The target is an acetyltransferase from Pseudomonadota.

Target sequence: MLMIRLAVPADFSVLLSIERRAGERLRGHVAFPVFAAHGLTQDELADGVRQRRLWVVEYDDRIVIGYLLGGELDGGFHIRQMDVDPAYGRRGHGRALLRHACMVGRAEGYRQALLTTLRDVRWNAPFYRSEGFAELPIALQGEQMRAVLTHEQALGFPMHLRVAMAKPLGD

Starting nanobody (VHH), numbered sequentially along the chain: QLQLVESGGGLVQAGGSLRLSCTASGSASTAGWFRQGPGKEREFVASINLGSGSTYYVDSVKGRFTISRDNAKNTLYLQMNSLKSEDTAVYYCAAFGYAGYPLKVHWGKGTRVTVSS

Predicted complex (target, then binder):
């Protein structure tokens, strides 16, 4: 049985472990060194808890197996980072987290969800496209999205493989 | 309010060297240099993580440019050696917010570098 709930500080160590294990699936990809060098911090997780923007998914009501960190970007609902423990991958847990976060965003009045991801990783842009996200062209990117992309460039991401995406949240 | 002031630009012959400086009035998590050549889009040059010291360079400057910092002076440097005419640009210092997920890029005014043949 799956349960999605807000994270608490007691979850942080397992979330960092999930992030590291999920990142290993990118070993061999040109972006892997960026993910290996730049993970979530305790402060970012605490901020997500304080803002009620960090969700976890539990398997069998006991085991945290994934998370989604949200935020706000250009007045939209931002999907900052989502990972599922690879041992529980490809069972719909990431989809459940994403749909829950988007439901919260819609209920709070956001008109769209926004994210950045990799074009060429099956569980990145292709996954988000299957969930109703489309590429956000440069002309429609706001100042905060441009800052996110500029920072990703400075971290060493291969920007030709990085894509901004958006999904309408209703109205 | 983070403010950035660049200096050290000028005219130099191909093969020569320049050192750019950027003095900040506050804290950042990552800092770097971007440049904009005549008629071109602004492009990334080099960055440094101010916590870890990790650096990253665009391929076209690797081995010729070195980014460094002096935390006591709150100053970022770009040492540019073996300059080429294609390095001619306005160079901008950039800093990214301290709280881990930057939603704003802080830019300096820029300093002009001209490399003559």
């Amino acid at each position: 049985m799956l349960m999605i709930r807000l994270a608490v500080p007691a979850d942080f160590s397992v979330l960092l472990s999930i992030e590291r294990r999920a990142g290993e699936r990118l070993r061999g990809h040109v972006a892997f060194p960026v993910f290996a060098a730049h993970g979530l911090t305790q402060d970012e997780l605490a901020d997500g808890v304080r803002q009620r923007r960090l969700w976890v998914v539990e398997y069998d009501d006991r085991i945290v197996i994934g998370y989604l960190l949200g935020g706000e970007l250009d007045g939209g609902f931002h999907i900052r980072q989502m990972d599922v423990d690879p041992a529980y991958g490809r069972r719909g847990h990431g989809r459940a987290l994403l749909r829950h976060a988007c439901m919260v965003g819609r209920a709070e009045g956001y008109r769209q969800a926004l994210l950045t991801t990799l074009r060429d990783v099956r569980w990145n842009a292709p996954f988000y496209r299957s969930e109703g996200f489309a590429e956000l062209p440069i002309a429609l990117q706001g100042e905060q999205m441009r800052a996110v992309l500029t920072h990703e460039q400075a971290l060493g991401f291969p920007m030709h493989l990085r894509v901004a995406m958006a999904k309408p949240l209703g109205d | 309010q983070l403010q950035l002031v660049e200096s050290g630009g000028g005219l130099v012959q191909a093969g020569g060297s320049l050192r750019l400086s950027c003095t900040a009035s506050g804290s950042a998590s990552t800092a770097g240099w971007f440049r904009q050549g005549p008629g071109k889009e602004r492009e990334f040059v080099a960055s440094i993580n101010l916590g870890s010291g990790s650096t990253y360079y665009v391929d076209s400057v690797k081995g010729r440019f070195t980014i460094s910092r002096d935390n006591a002076k709150n100053t970022l440097y770009l040492q540019m050696n073996s300059l080429k005419s294609e390095d001619t640009a306005v160079y901008y210092c950039a800093a990214f917010g301290y709280a881990g997920y930057p939603l704003k890029v802080h830019w300096g005014k820029g300093t002009r570098v001209t490399v003559s043949s």

Every structure and effect described here was computed by modelling the complex and rating its interface, not measured.

Round 1 made the swaps Y98M+P102G+V105I in the starting nanobody, and the calculation strongly disfavored them. Binder P102 had rested against target H151, whereas glycine only grazed target E72 and Q144. I105 kept valine's contacts with target A147 and T150, and position 98 had no stable partner before or after. Binder Y101 also lost target R80. Replacing a rigid proline with glycine may have loosened CDR3, the loop carrying these swaps, but their effects could not be separated.

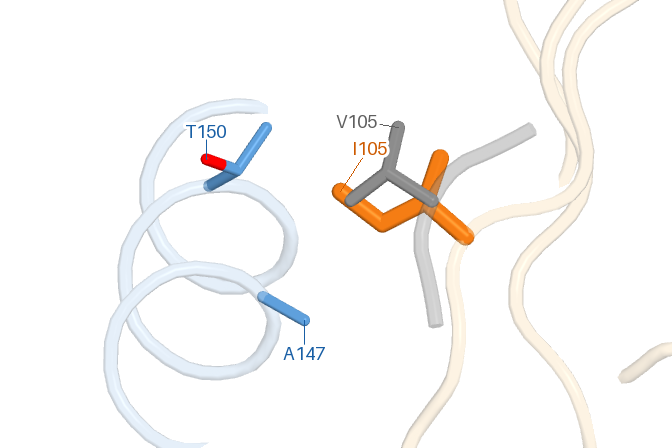
Binder V105I beside target A147 and T150, with the old side chain gray, the new one orange and target residues blue. The close-ups each come from a single predicted structure, whose polar contacts are dashed; the text counts only contacts that most of the models share.

Round 2 tried Y98W alone, which was predicted to be harmless but no improvement, so the starting design remained the parent sequence. Neither ring made a lasting contact with the target, which probably left the larger indole with nothing to contribute in this pose.

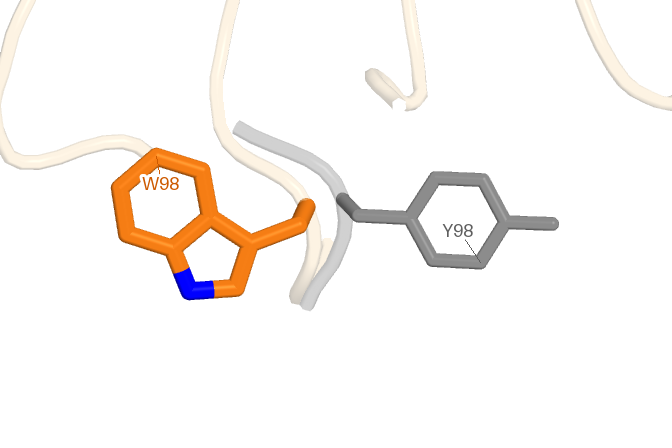
Binder Y98W, with no target residue close enough to draw.

In round 3, G97S+A99S+K104N made essentially no difference to the prediction and was not kept. Positions 97 and 99 had no consistent partner either way, and asparagine gave up lysine's faint touch on target A147. The pose shifted, bringing binder Y98 onto target R80 and moving binder L103 from target Q144 to V148 and H151. Binder P102 and V105 came off target H151 and T150, respectively, so gains and losses may have cancelled.

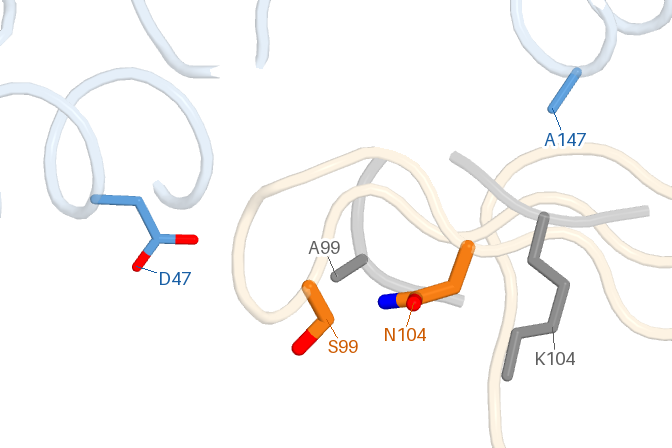
Binder A99S and K104N with target D47 and A147.

Round 4 combined F96V+Y101F+V105F and was predicted to be very harmful. The nanobody could no longer be placed reliably, so only the old contacts offered clues. Binder F96 had covered T150, H151 and A154 on a target helix, a patch that valine is probably too small to span. Phenylalanine at 101 lacked the hydroxyl available for tyrosine's hydrogen bond to target H78, and a ring at 105 might have crowded the helix.

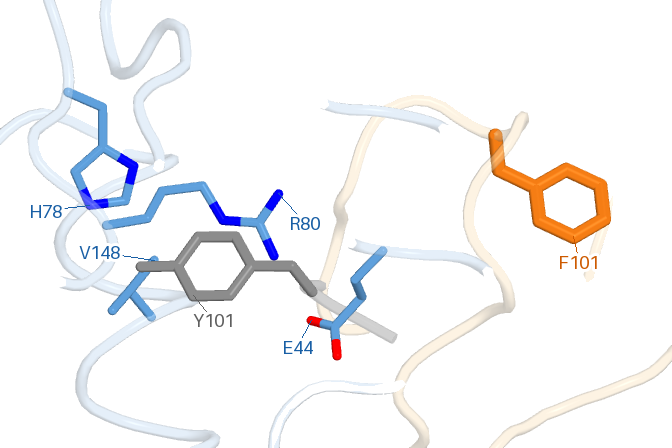
Binder Y101F laid onto the parent's pose, with target E44, H78, R80 and V148.

Round 5 tested V105L, and the calculation disfavored it. Leucine lay against target A147 and T150 just as valine had, but its neighbors rearranged. Binder P102 moved from target H151 to Q144, binder L103 did the reverse, and binder Y101 picked up target G71. The longer side chain apparently nudged this version of the loop into a poorer fit.

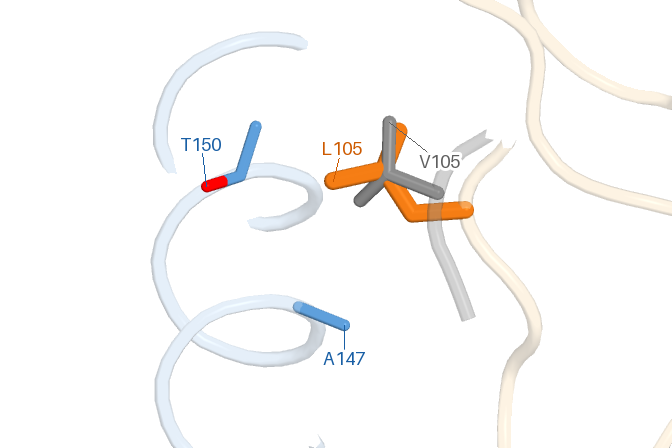
Binder V105L with target A147 and T150.

T30I+Y101I+L103I, in round 6, was heavily disfavored by the calculation and gave no dependable binding geometry. In the parent sequence, T30 had brushed target H151, Y101 had engaged target H78 and R80, and L103 had leaned on target Q144. Isoleucine at 101 removed both the ring and its hydrogen-bonding group, a plausible cost, although either of the other swaps could also have mattered.

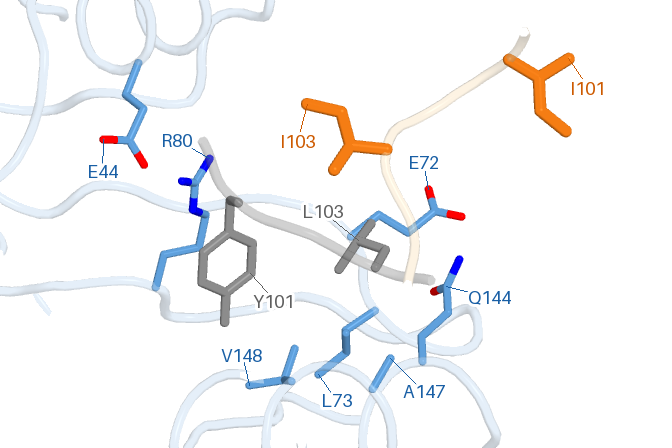
Binder L103I and Y101I overlaid on the parent's pose, with target E44, E72, L73, R80, Q144, A147 and V148.

Round 7 introduced N49P, with a large predicted harm. Asparagine had only skimmed target H38, and proline held no contact. Farther away, binder P102 lost target H151, and binder L103 moved there from target Q144. Losing so light a touch at 49 hardly explained the size of the effect. Proline restricts the backbone and removes an amide hydrogen, so it may have distorted CDR2.

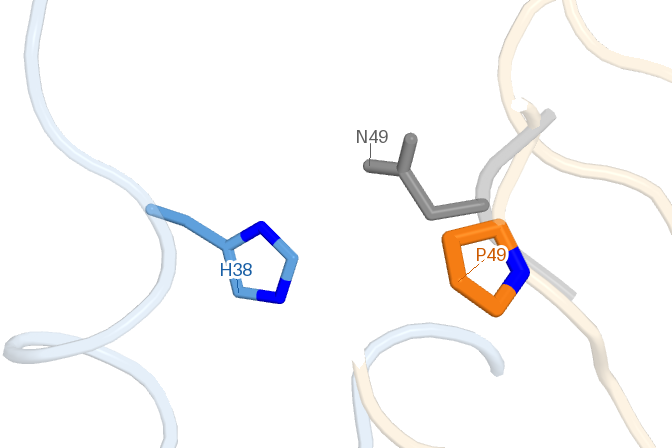
Binder N49P next to target H38.

For round 8 the swaps were S47Y+F96S+Y101H, which the calculation sharply disfavored. No trustworthy pose emerged. Binder S47 had sat against target A154 and hydrogen-bonded to its backbone, a close approach that tyrosine would probably struggle to make. The variant also removed the F96 ring from that helix and changed the partner of target H78 and R80, leaving several possible causes.

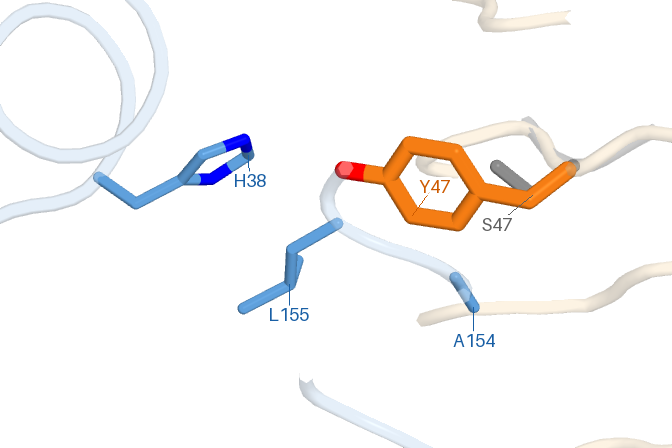
Binder S47Y placed on the parent's pose, with target H38, A154 and L155.

Round 9, S47Y+F96W+L103I, was also predicted to be very harmful, and the nanobody's placement was again uncertain. Keeping an aromatic at 96, which had faced target T150, H151 and A154, was not sufficient in this combination. Tyrosine and tryptophan together may have overfilled the space around target A154, but this did not establish how F96W would fare alone.

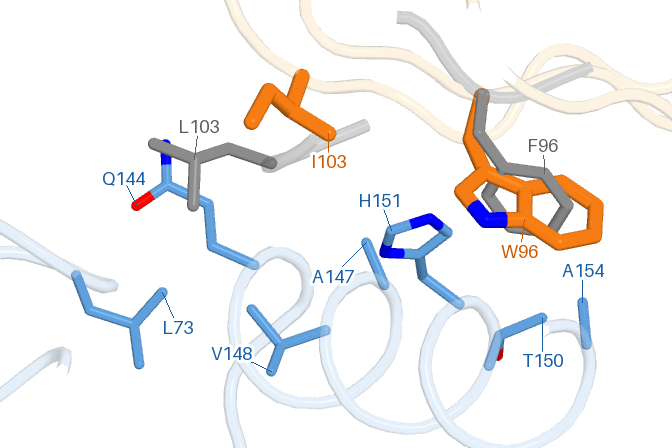
Binder L103I and F96W laid onto the parent's pose, with target L73, Q144, A147, V148, T150, H151 and A154.

Round 10 made the single swap K104F, and the calculation came out strongly against it. Lysine had just reached target A147, and phenylalanine managed only glancing contacts with target E143, Q144 and A147. The pose moved, separating binder P102 from target H151 and binder L103 from target Q144. A hydrophobic ring seemed a poor match for this largely polar patch. Charge loss alone was a less likely cause, since the variant containing K104N had been tolerated.

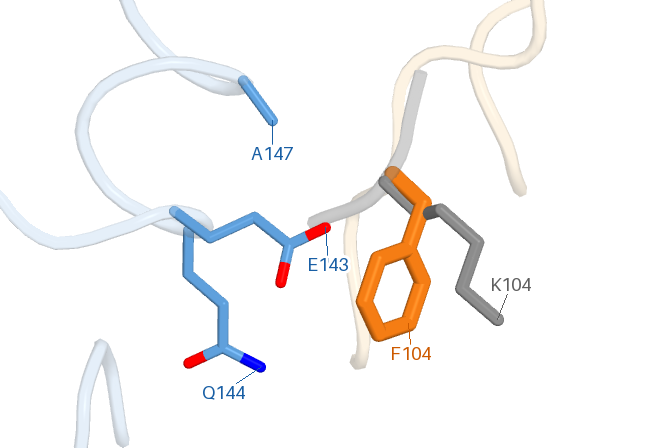
Binder K104F with target E143, Q144 and A147.

In round 11, T30N+N49K+Y101W was predicted to do substantial harm. Binder N30 lightly touched target H151, A154 and L155, and binder K49 did likewise with target A37 and H38. Tryptophan at 101 stayed against target H78 and R80 and added V148, but traded the H78 hydrogen bond for one to the target's E72 backbone. These contacts did not clearly explain the drop.

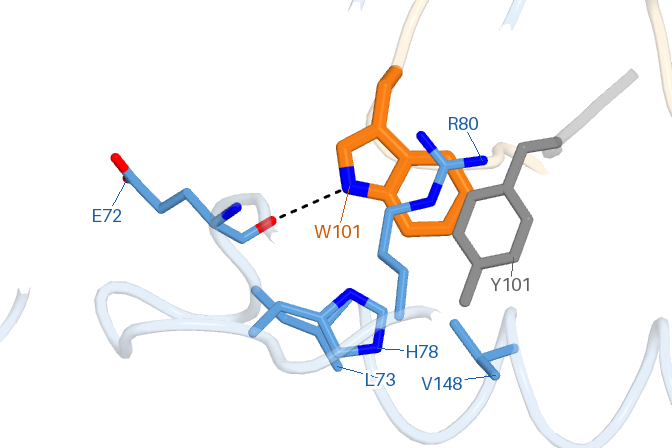
Binder Y101W with target E72, L73, H78, R80 and V148, the old binder laid onto the new pose.

Round 12 tried P102R, which was predicted to be helpful and became the new parent sequence. Proline's contact with target H151 disappeared, and arginine only grazed target E72 and Q144, but the pose shifted. Binder Y98 took over target R80 from binder Y101, which now lay against target Q51 and formed a backbone hydrogen bond with it. Binder L103 left target Q144, and binder V105 left target T150. The benefit may have come from reseating the loop and placing a positive charge near the target's acidic E72.

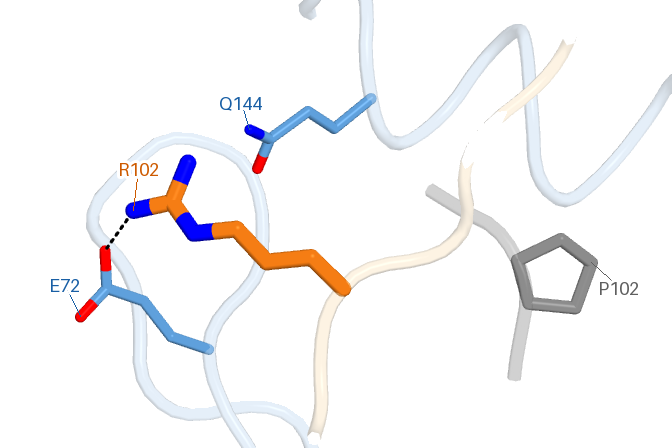
Binder P102R with target E72 and Q144, the old binder superimposed on the new pose.

Round 13 applied V105L to this new parent sequence. It was predicted to be neutral and was not retained. Valine now reached only target A147, and leucine added T150. Binder T30 gained a hydrogen bond to target H151 and binder Y56 met target L155, while binder Y101 lost its bond to target Q51 and binder L103 lost target A147. The swap disfavored in round 5 had thus become an even trade alongside R102.

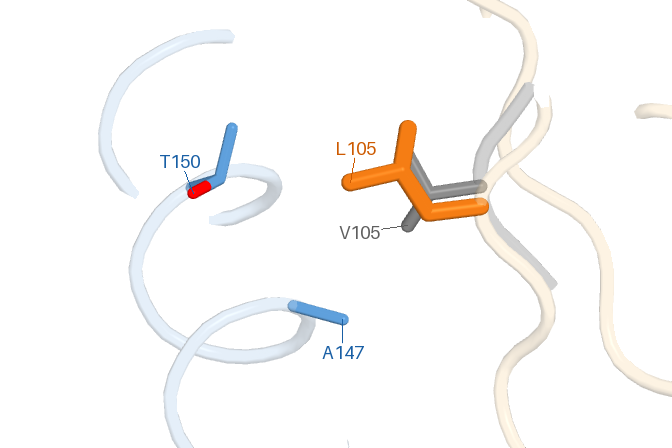
Binder V105L in the R102 background, with target A147 and T150.

A31M+N49R+V105L followed in round 14 and was disfavored by the calculation. Arginine at 49 kept the hydrogen bond that asparagine made to target H38 in this parent, and also reached target L155. Position 31 found no regular partner, and L105 behaved much as in round 13. Because V105L alone had been neutral, the added bulk at 31 or 49 was the likelier problem, though the contacts did not show why.

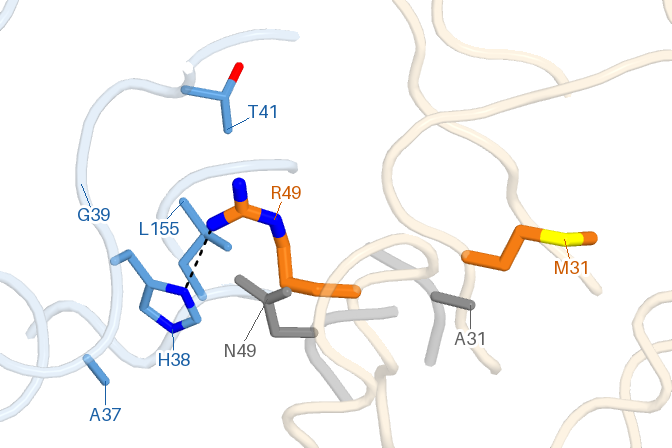
Binder N49R and A31M with target A37, H38, G39, T41 and L155.

Round 15 revisited Y98W, which left the prediction about where it was, so the parent sequence stayed unchanged. Both tyrosine and tryptophan rested on target R80. Either flat ring can lie against an arginine side chain, and the larger one gained no further partner here.

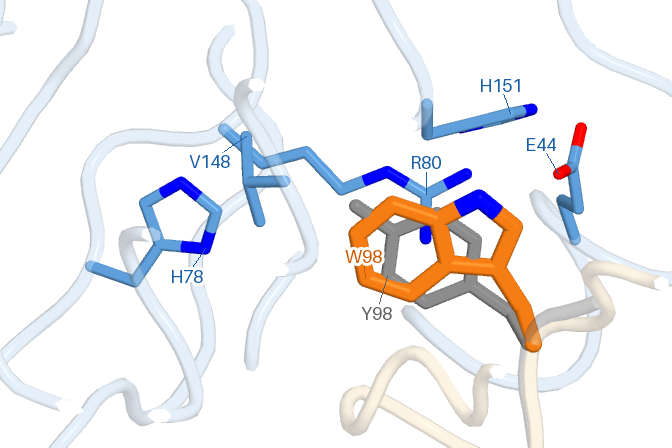
Binder Y98W with target E44, H78, R80, V148 and H151.

Round 16 combined Y98W+Y101G+V105L, and the calculation favored the set, which was carried forward. Binder Y101 had lain against target Q51, G71 and E72. Glycine instead used its backbone to hydrogen-bond with target D47 and the backbone of target E72. Binder W98 spread across target E44, H78 and R80, and L105 covered target A147 and T150. Binder R102 settled against target E72 in a salt bridge, and binder T30 hydrogen-bonded to target H151. Removing the tyrosine ring plausibly let the loop approach more closely. The other two swaps had each been neutral on this parent, but Y101G was never tried alone and may have depended on them.

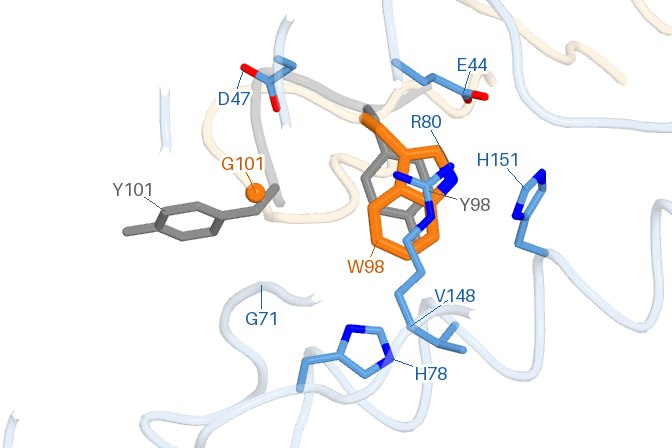
Binder Y101G and Y98W with target E44, D47, G71, H78, R80, V148 and H151.

The best design overall carried Y98W+Y101G+P102R+V105L. The calculation favored it over the start by a wide margin, and its interface was confidently predicted.

Final sequence: QLQLVESGGGLVQAGGSLRLSCTASGSASTAGWFRQGPGKEREFVASINLGSGSTYYVDSVKGRFTISRDNAKNTLYLQMNSLKSEDTAVYYCAAFGWAGGRLKLHWGKGTRVTVSS

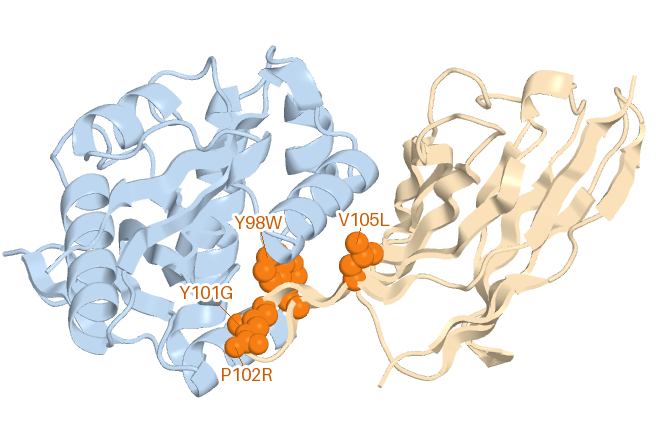
The final complex, with the target pale blue, the binder pale orange and side chains that differ from the start as orange spheres.

For this target, the predictions favored covering its helix from A147 to L155 with aromatics at binder positions 34, 44, 56 and 96 and leucines at 103 and 105. Compact polar binder residues supplied hydrogen bonds: T30 to target H151, S47 to the target's A154 backbone and N49 to target H38. In CDR3, the preferred combination put tryptophan at 98 against target H78 and R80, glycine backbones at 100 and 101 against target D47, and arginine at 102 opposite target E72.

The predictions argued against proline at binder position 49, phenylalanine at 104, and leucine at 105 while P102 remained. Variants that enlarged S47 or replaced F96 were also disfavored, though those swaps were only seen in combination with others.